Engineer: The target is a putative lumazine-binding protein from Alphaproteobacteria: MGDASERAAIEAVVGDYLEGMIYGQPERLERSMHPQCMQAGHYNGQYEFFDRDTFIRSLANEKMLSPGSQYNSEIISIDITGDVAVVKVEDDCFGTSFTDYLTLIKHDDRWQIVMKAFFDHANALFDSNK

The starting antibody Fv, with heavy (HC) and light (LC) chains each numbered sequentially, is: VH: QVQLQESGPGLVKPSETLSLTCTVSGFSITKYQLHWVRQAPGKGLEWLGVINPIGQTKYNTPFTSRLTISVDTSKNQFSLKLSSVTAADTAVYYCARLEPLSFPHWGQGTLVTVSS VL: EIVLTQSPDFQSVTPKEKVTITCRASQSVRRHLHWYQQKPDQSPKLLIKHASTLESGIPSRFSGSGSGTDFTLTINSLEAEDAATYYCQQLSDGAVTFGQGTKLEIK

Predicted starting complex, target first:
């Protein structure tokens, strides 16, 4: 596959992740995120380090958009080396704005997210952590 | 329906402490960053500070020695105390809720005049 | 601290004309630049969030554009009720900051 087709495949996985999260559609998160995927960051001032299924359950605590509603996101970069990729994406959800760093692996001709690190931009007011 | 309302004395003497309360309804006070913003007569908007859901505060640099923001979750209120006031502290004081990085919800504002 | 500088400070405007207000940030705020309208004796009213997203209930004659350091608020066909003061706002780098304001008055 050429770089353009790999980028398109990765963008489709990131789309499932974003909309699975923003619309509260767990099957899309199960498709896009590896079963052992971890995520870490600070949200509402709290440090979080969740496995995928804990993240999916936490969505019950958030206000979801109706499917098909417009949402704000932007893929900032996609870096691909062989069967590994890192995607930097900015997205609005859960009453705040995030920058996500998504690490993806291709296995059995399928890209999946294996790690997410995120920054909650509202936390920029408190970034000294003191 | 989300509502915020400021209350407190409209007149404060110089050198005393300005004390305001924002009463909120229609949302959980423990789930949002809550901010104070003021506006001197004929002037622009000035951010004062914030308290977040875990009780951390951040104050705008000119106010760090004089400003205290606190929350009373049992009353759905958060408050502002500004010590050692002068005439320069005369302003309309607003409380506002952050979502996501902007303020869609403001109180009506309350004028505080610092005068002898 | 990120300084937001609006232009112009004041503009006398004619109904039905297109009006453009700019906001320049001293360093990049990406797309996190927001616009407010404030009429006399009223609270600020959010118009545009994240540079270009129109807040619910705001007339479509308002639009926003830009990213990074240079942002524009546009009123495509000015109405008399649009006479107000307009502010830009950002949140990053330890503070919330507002532009100094742009006052629009009807000629």
């Amino acid at each position: 596959m050429g770089d353009a087709s790999e980028r398109a495949a990765i963008e489709a996985v990131v789309g499932d992740y974003l909309e699975g999260m923003i619309y509260g559609q767990p099957e899309r998160l199960e498709r896009s995120m590896h079963p052992q995927c971890m995520q870490a960051g600070h949200y509402n001032g709290q440090y979080e380090f969740f496995d995928r299924d804990t993240f999916i359950r936490s969505l019950a605590n958030e206000k979801m958009l109706s499917p098909g509603s417009q949402y704000n996101s932007e893929i900032i970069s996609i870096d691909i080396t062989g069967d590994v990729a890192v995607v930097k994406v900015e997205d609005d959800c859960f009453g705040t704005s995030f920058t996500d760093y998504l690490t993806l692996i291709k296995h059995d001709d399928r890209w999946q997210i294996v790690m997410k690190a995120f920054f909650d931009h509202a936390n920029a007011l408190f970034d000294s952590n003191k | 329906q989300v509502q915020l309302q400021e209350s407190g004395p409209g007149l404060v003497k110089p050198s005393e402490t300005l004390s305001l309360t924002c009463t909120v309804s229609g949302f959980s006070i423990t789930k949002y960053q809550l901010h104070w913003v003021r506006q001197a007569p004929g002037k622009g908007l000035e951010w004062l500070g914030v308290i977040n859901p875990i009780g951390q505060t951040k104050y705008n640099t000119p106010f760090t020695s004089r400003l205290t923001i606190s929350v009373d979750t049992s009353k759905n209120q958060f408050s502002l105390k500004l010590s050692s006031v002068t005439a320069a502290d005369t302003a309309v004081y607003y409380c506002a809720r952050l979502e996501p990085l902007s303020f869609p919800h403001w109180g009506q504002g309350t004028l505080v005049t610092v005068s002898s | 601290e990120i300084v937001l500088t609006q232009s112009p400070d004041f503009q006398s405007v004619t109904p039905k004309e297109k009006v453009t207000i700019t906001c320049r940030a001293s360093q990049s705020v990406r797309r996190h630049l927001h616009w407010y309208q404030q009429k006399p004796d009223q609270s600020p009213k959010l118009l545009i969030k994240h540079a270009s997203t129109l807040e619910s209930g705001i007339p479509s004659r308002f639009s926003g554009s830009g990213s990074g350091t240079d942002f524009t608020l546009t009123i495509n066909s000015l109405e008399a009720e649009d006479a107000a003061t307009y502010y830009c706002q950002q949140l990053s780098d330890g503070a919330v900051t507002f532009g100094q304001g742009t006052k629009l008055e009807i000629k």

How does it sit?

Analyst: All structures and outcomes here are computed predictions, untested by experiment. The Fv grips a target helix: HC Trp47, LC Leu91 and LC Val96 surround its Leu125, while HC Val50, Asn52, Gln56 and Lys58 surround its Phe126. On a neighbouring target strand, Glu90 and Asp92 meet LC Arg30, Arg31, His32 and His50.

Engineer: The first round makes HC I54Y, HC Q56L and LC R31S. What happens?

Analyst: The predicted effect is strongly negative. HC Ile54 originally rests against target Gly45 and Gln46, and HC Gln56 against Phe126. The variant has no reliable pose, but serine cannot reproduce LC Arg31's salt bridges to target Glu90 and Asp92, a plausible cost.

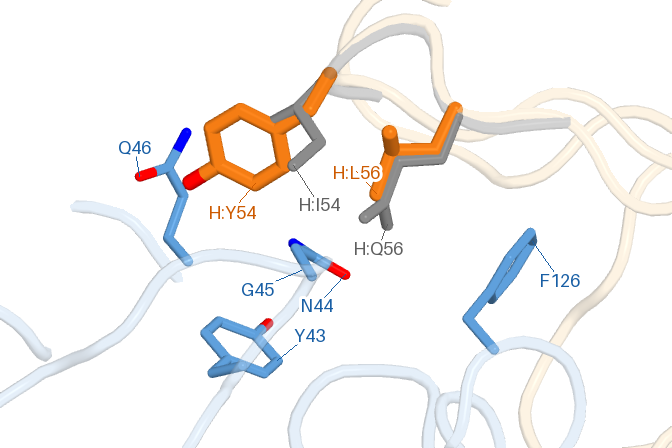
HC I54Y and Q56L overlaid on the earlier pose near target Gly45, Gln46 and Phe126, with old side chains gray, new ones orange and target residues blue. The close-ups each come from a single predicted structure, whose polar contacts are dashed; a bond that most other predictions lack is treated as absent in the text.

Engineer: What about LC T53S and G94P?

Analyst: Predicted binding is essentially unchanged, and neither replacement is kept. Serine retains a hydroxyl and the hydrogen bond to target Asn72. Proline, lacking an amide hydrogen, loses glycine's backbone bond to target Ala124, and LC Val96 leaves Leu125, apparently at little net cost.

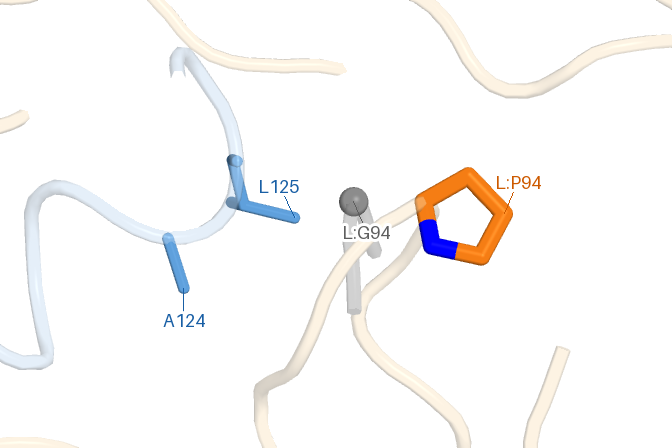
LC G94P beside target Ala124 and Leu125.

Engineer: And HC K31T with LC V96Y?

Analyst: They are predicted to diminish binding sharply. The lysine only grazes target Asn44 and Asn61, whereas the valine sits against Leu125. Tyrosine may crowd that spot, though the new contacts are uncertain.

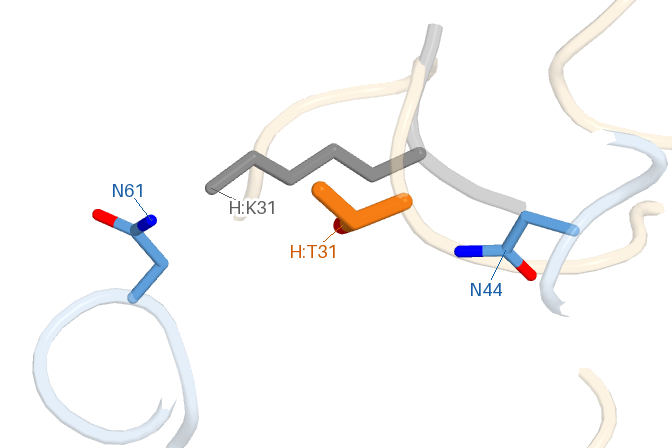
HC K31T near target Asn44 and Asn61.

Engineer: How do HC V50I and T57W fare?

Analyst: The predicted effect is very negative. Valine lies against target Phe126, which threonine just brushes. Added bulk might obstruct that ring, but no dependable pose confirms it.

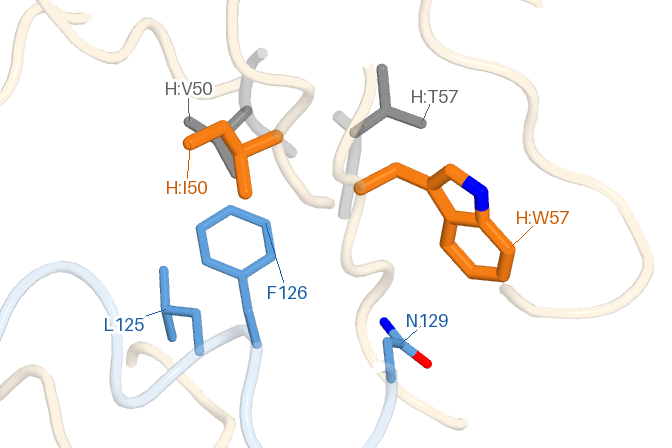
HC V50I and T57W near target Leu125 and Phe126.

Engineer: Next come HC Q56E and LC H32F.

Analyst: These are predicted to boost binding, and the variant becomes the working design. Glutamate keeps glutamine's contact with target Phe126, and its negative charge adds a salt bridge to Lys130. Phenylalanine trades histidine's hydrogen bond to target Glu90 for packing against His121. Either could supply the gain.

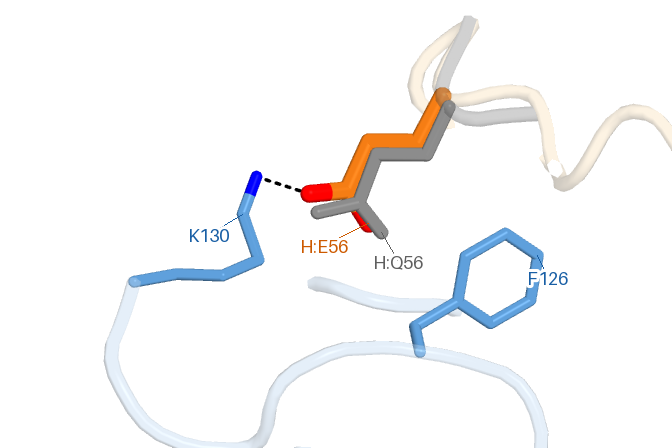
HC Q56E with target Phe126 and Lys130.

Engineer: On that background, what do HC I54H, HC P100L and LC F32Y do?

Analyst: Their predicted effect is positive, and all carry forward. Where isoleucine touches only target Gly45, histidine spans Asn44 through Gln46, hydrogen-bonding to Gln46 and the Asn44 backbone. Proline contacts target Thr96 and Ser97; leucine covers Asp92, Gly95 and Thr96 and bonds backbone to backbone with Gly95, perhaps using the amide hydrogen proline lacks. LC Tyr32 keeps target His121 and adds Ser97.

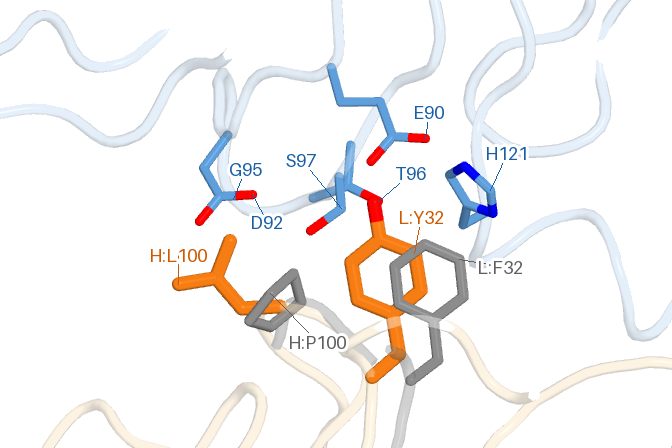
HC P100L and LC F32Y near target Asp92, Gly95, Ser97 and His121.

Engineer: Then HC Q33G, HC H54R and LC Y32N?

Analyst: This round is predicted to diminish binding greatly, and its placement is unresolved. Glycine removes the side chain that bonds to target Ala122's backbone. The other replacements may disturb histidine's bonds around target Asn44 and tyrosine's packing against Ser97 and His121.

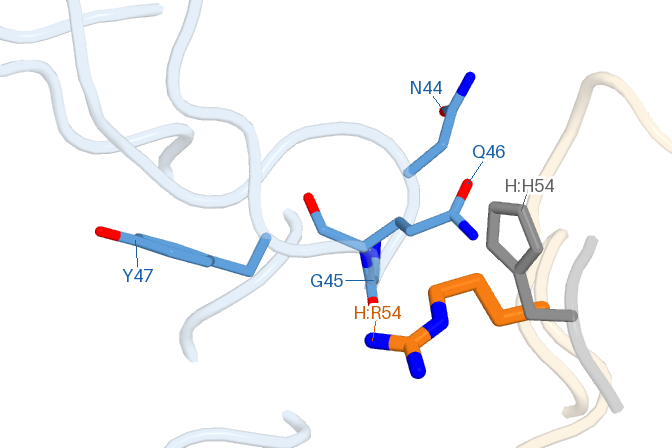
HC H54R overlaid on the earlier pose near target Asn44, Gly45 and Gln46.

Engineer: What follows from HC L100Q and LC L91W?

Analyst: A large negative effect is predicted, with no trustworthy pose. The HC leucine covers the target's Gly95 region, and the LC leucine meets Ala122 and Leu125. Glutamine may be too polar, or tryptophan too large.

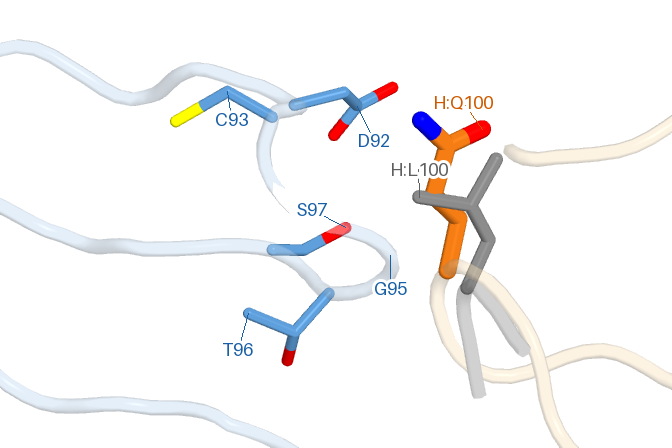
HC L100Q near target Asp92, Gly95 and Thr96.

Engineer: Consider HC N52W and P53Y with LC H50N and L91I.

Analyst: They are predicted to diminish binding substantially. The new aromatics still reach target Phe126 and Asn44, but the pose shifts, separating HC Trp47 from Leu125 and HC Val50 from Phe126. LC Asn50 loses histidine's hydrogen bonds to target Asp92 and Ser97, and LC Ile91 loses leucine's hold on Ala122 and Leu125.

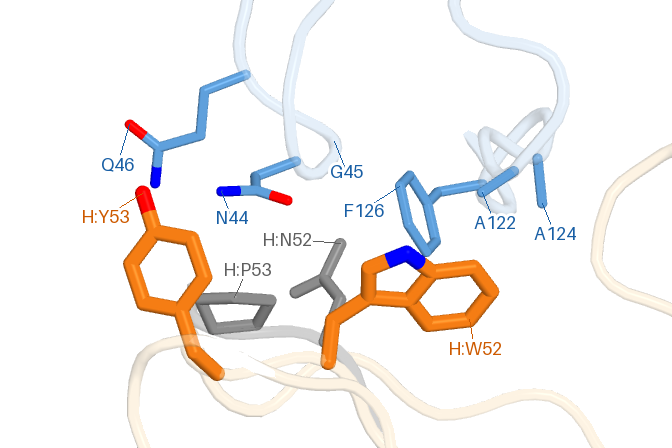
HC N52W and P53Y near target Asn44, Ala124 and Phe126.

Engineer: How about HC H54I and E56Q with LC R30G and Y32R?

Analyst: The predicted effect is about neutral, so the working design stays. Isoleucine gives up histidine's hydrogen bonds, glutamine remains against target Phe126, and glycine loses arginine's contact with His121. LC Arg32 may compensate through a salt bridge to target Glu90 and a hydrogen bond to His121.

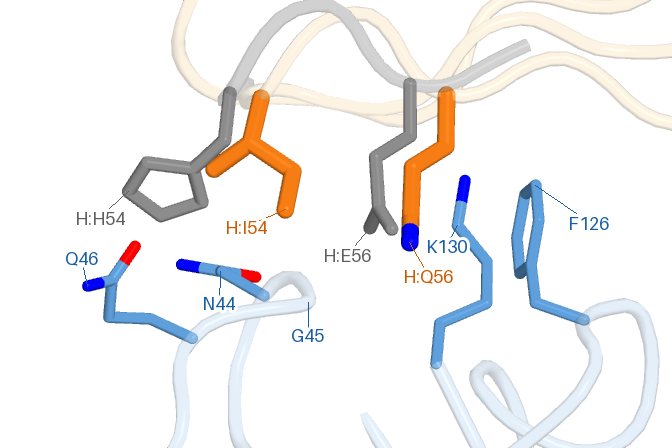
HC H54I and E56Q near target Gly45, Phe126 and Lys130.

Engineer: And HC H35I, H54N and K58W with LC D93V?

Analyst: The predicted effect is heavily negative. HC 35 and LC 93 are marginal contacts at most, before and after. HC Trp58 keeps target Phe126 and gains Leu125, but HC Asn54 swaps histidine's network for a bond to Gly45's backbone. HC Gln33 also loses its bond to target Ala122, which may contribute.

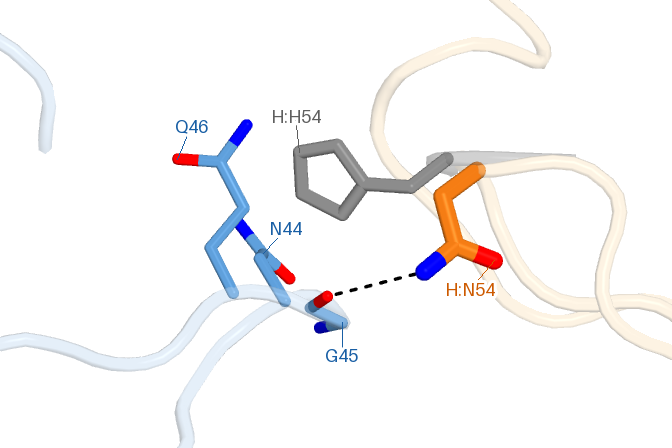
HC H54N beside target Asn44, Gly45 and Gln46.

Engineer: What of HC L100G and F103I with LC L91I and A95P?

Analyst: These are predicted to diminish binding severely, leaving no credible pose. HC Phe103 and LC Ala95 have little target contact to lose. Glycine strips away leucine's cover around target Gly95, and isoleucine may fit Ala122 and Leu125 poorly, though altered loop shapes could also matter.

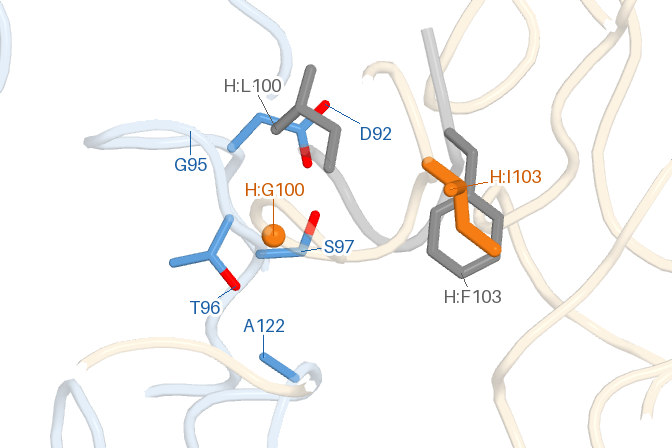
HC L100G and F103I with target Asp92, Gly95 and Thr96.

Engineer: Suppose the replacements are HC L101I and LC H50Y.

Analyst: The predicted effect is negative. Isoleucine keeps target His121 and Ala122 but loses Ser97, perhaps because it branches closer to the backbone. Tyrosine preserves histidine's hydrogen bond to target Ser97 but not to Asp92. New bonds from LC Tyr32 to target Glu90 and His121 apparently fail to compensate.

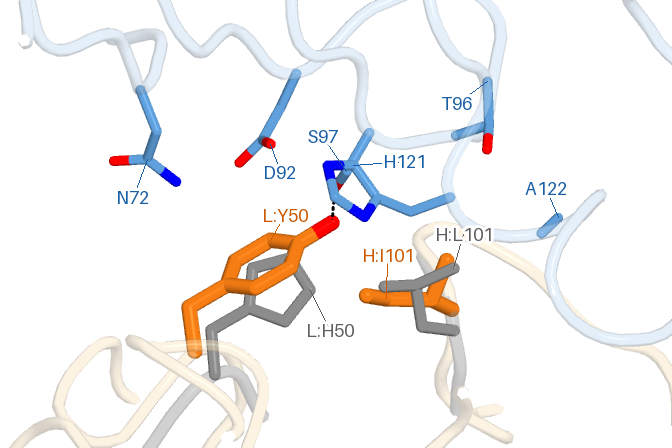
HC L101I and LC H50Y near target Asp92, Ser97 and His121.

Engineer: What about HC K31S, H54I and L100F with LC Y32F?

Analyst: This round is predicted to boost binding and becomes the working design. HC Phe100 keeps leucine's contacts, including the backbone bond to target Gly95, and adds Cys93. LC Phe32 holds target Ser97 and His121 without the hydroxyl. HC Ser31 loses lysine's bond to target Asn61's backbone, and HC Ile54 rests on Gly45 and Gln46 without histidine's bonds. The broad ring at HC 100 plausibly outweighs those losses, but nothing isolates it.

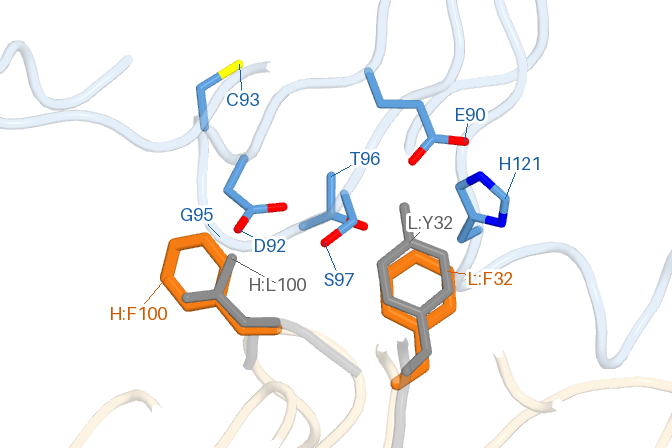
HC L100F and LC Y32F near target Cys93, Gly95, Ser97 and His121.

Engineer: And HC S31N and E99R with LC A95K and V96W?

Analyst: A strongly negative effect is predicted. HC 31 and LC 95 remain peripheral, while arginine presses against target Gly95, which glutamate only skims. Tryptophan keeps valine's contact with target Leu125, but HC Trp47 loses its own, suggesting crowding. The added positive charge could also contribute.

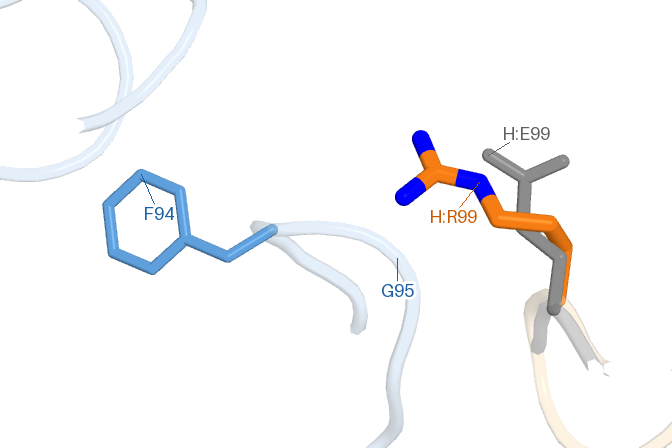
HC E99R beside target Phe94 and Gly95.

Engineer: Which design comes out best overall?

Analyst: The one carrying HC K31S, Q56E and P100F plus LC H32F relative to the start. Together they are predicted to boost binding greatly, with a confidently modelled interface: VH: QVQLQESGPGLVKPSETLSLTCTVSGFSITSYQLHWVRQAPGKGLEWLGVINPIGETKYNTPFTSRLTISVDTSKNQFSLKLSSVTAADTAVYYCARLEFLSFPHWGQGTLVTVSS VL: EIVLTQSPDFQSVTPKEKVTITCRASQSVRRFLHWYQQKPDQSPKLLIKHASTLESGIPSRFSGSGSGTDFTLTINSLEAEDAATYYCQQLSDGAVTFGQGTKLEIK

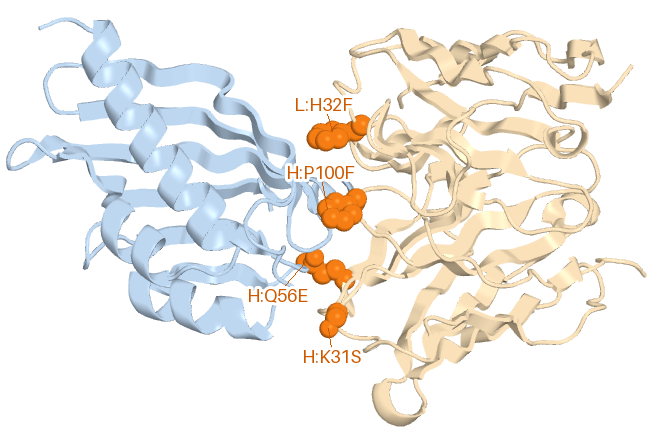
The final complex, with the target pale blue, the binder pale orange and side chains that differ from the start as orange spheres.

Engineer: So what does this target want?

Analyst: The predictions favor a snug fit around its helix: HC Trp47 with aliphatic LC Leu91 and Val96 at target Leu125, HC Val50 at Phe126, and HC Gln33 bonding to Ala122. They favor a large hydrophobic residue at HC 100 whose backbone can bond to target Gly95, with HC Leu101 and an aromatic LC 32 over Ser97 and His121. Complementary charges accompany that packing: LC Arg30 and Arg31 face target Glu90 and Asp92, and HC Glu56 can reach Lys130. HC 54 accepts isoleucine or histidine.

They disfavor extra bulk around target Leu125 and Phe126, glycine or glutamine at HC 100, and replacing LC Arg31 or His50. Because every round combines replacements, each positional preference remains an inference.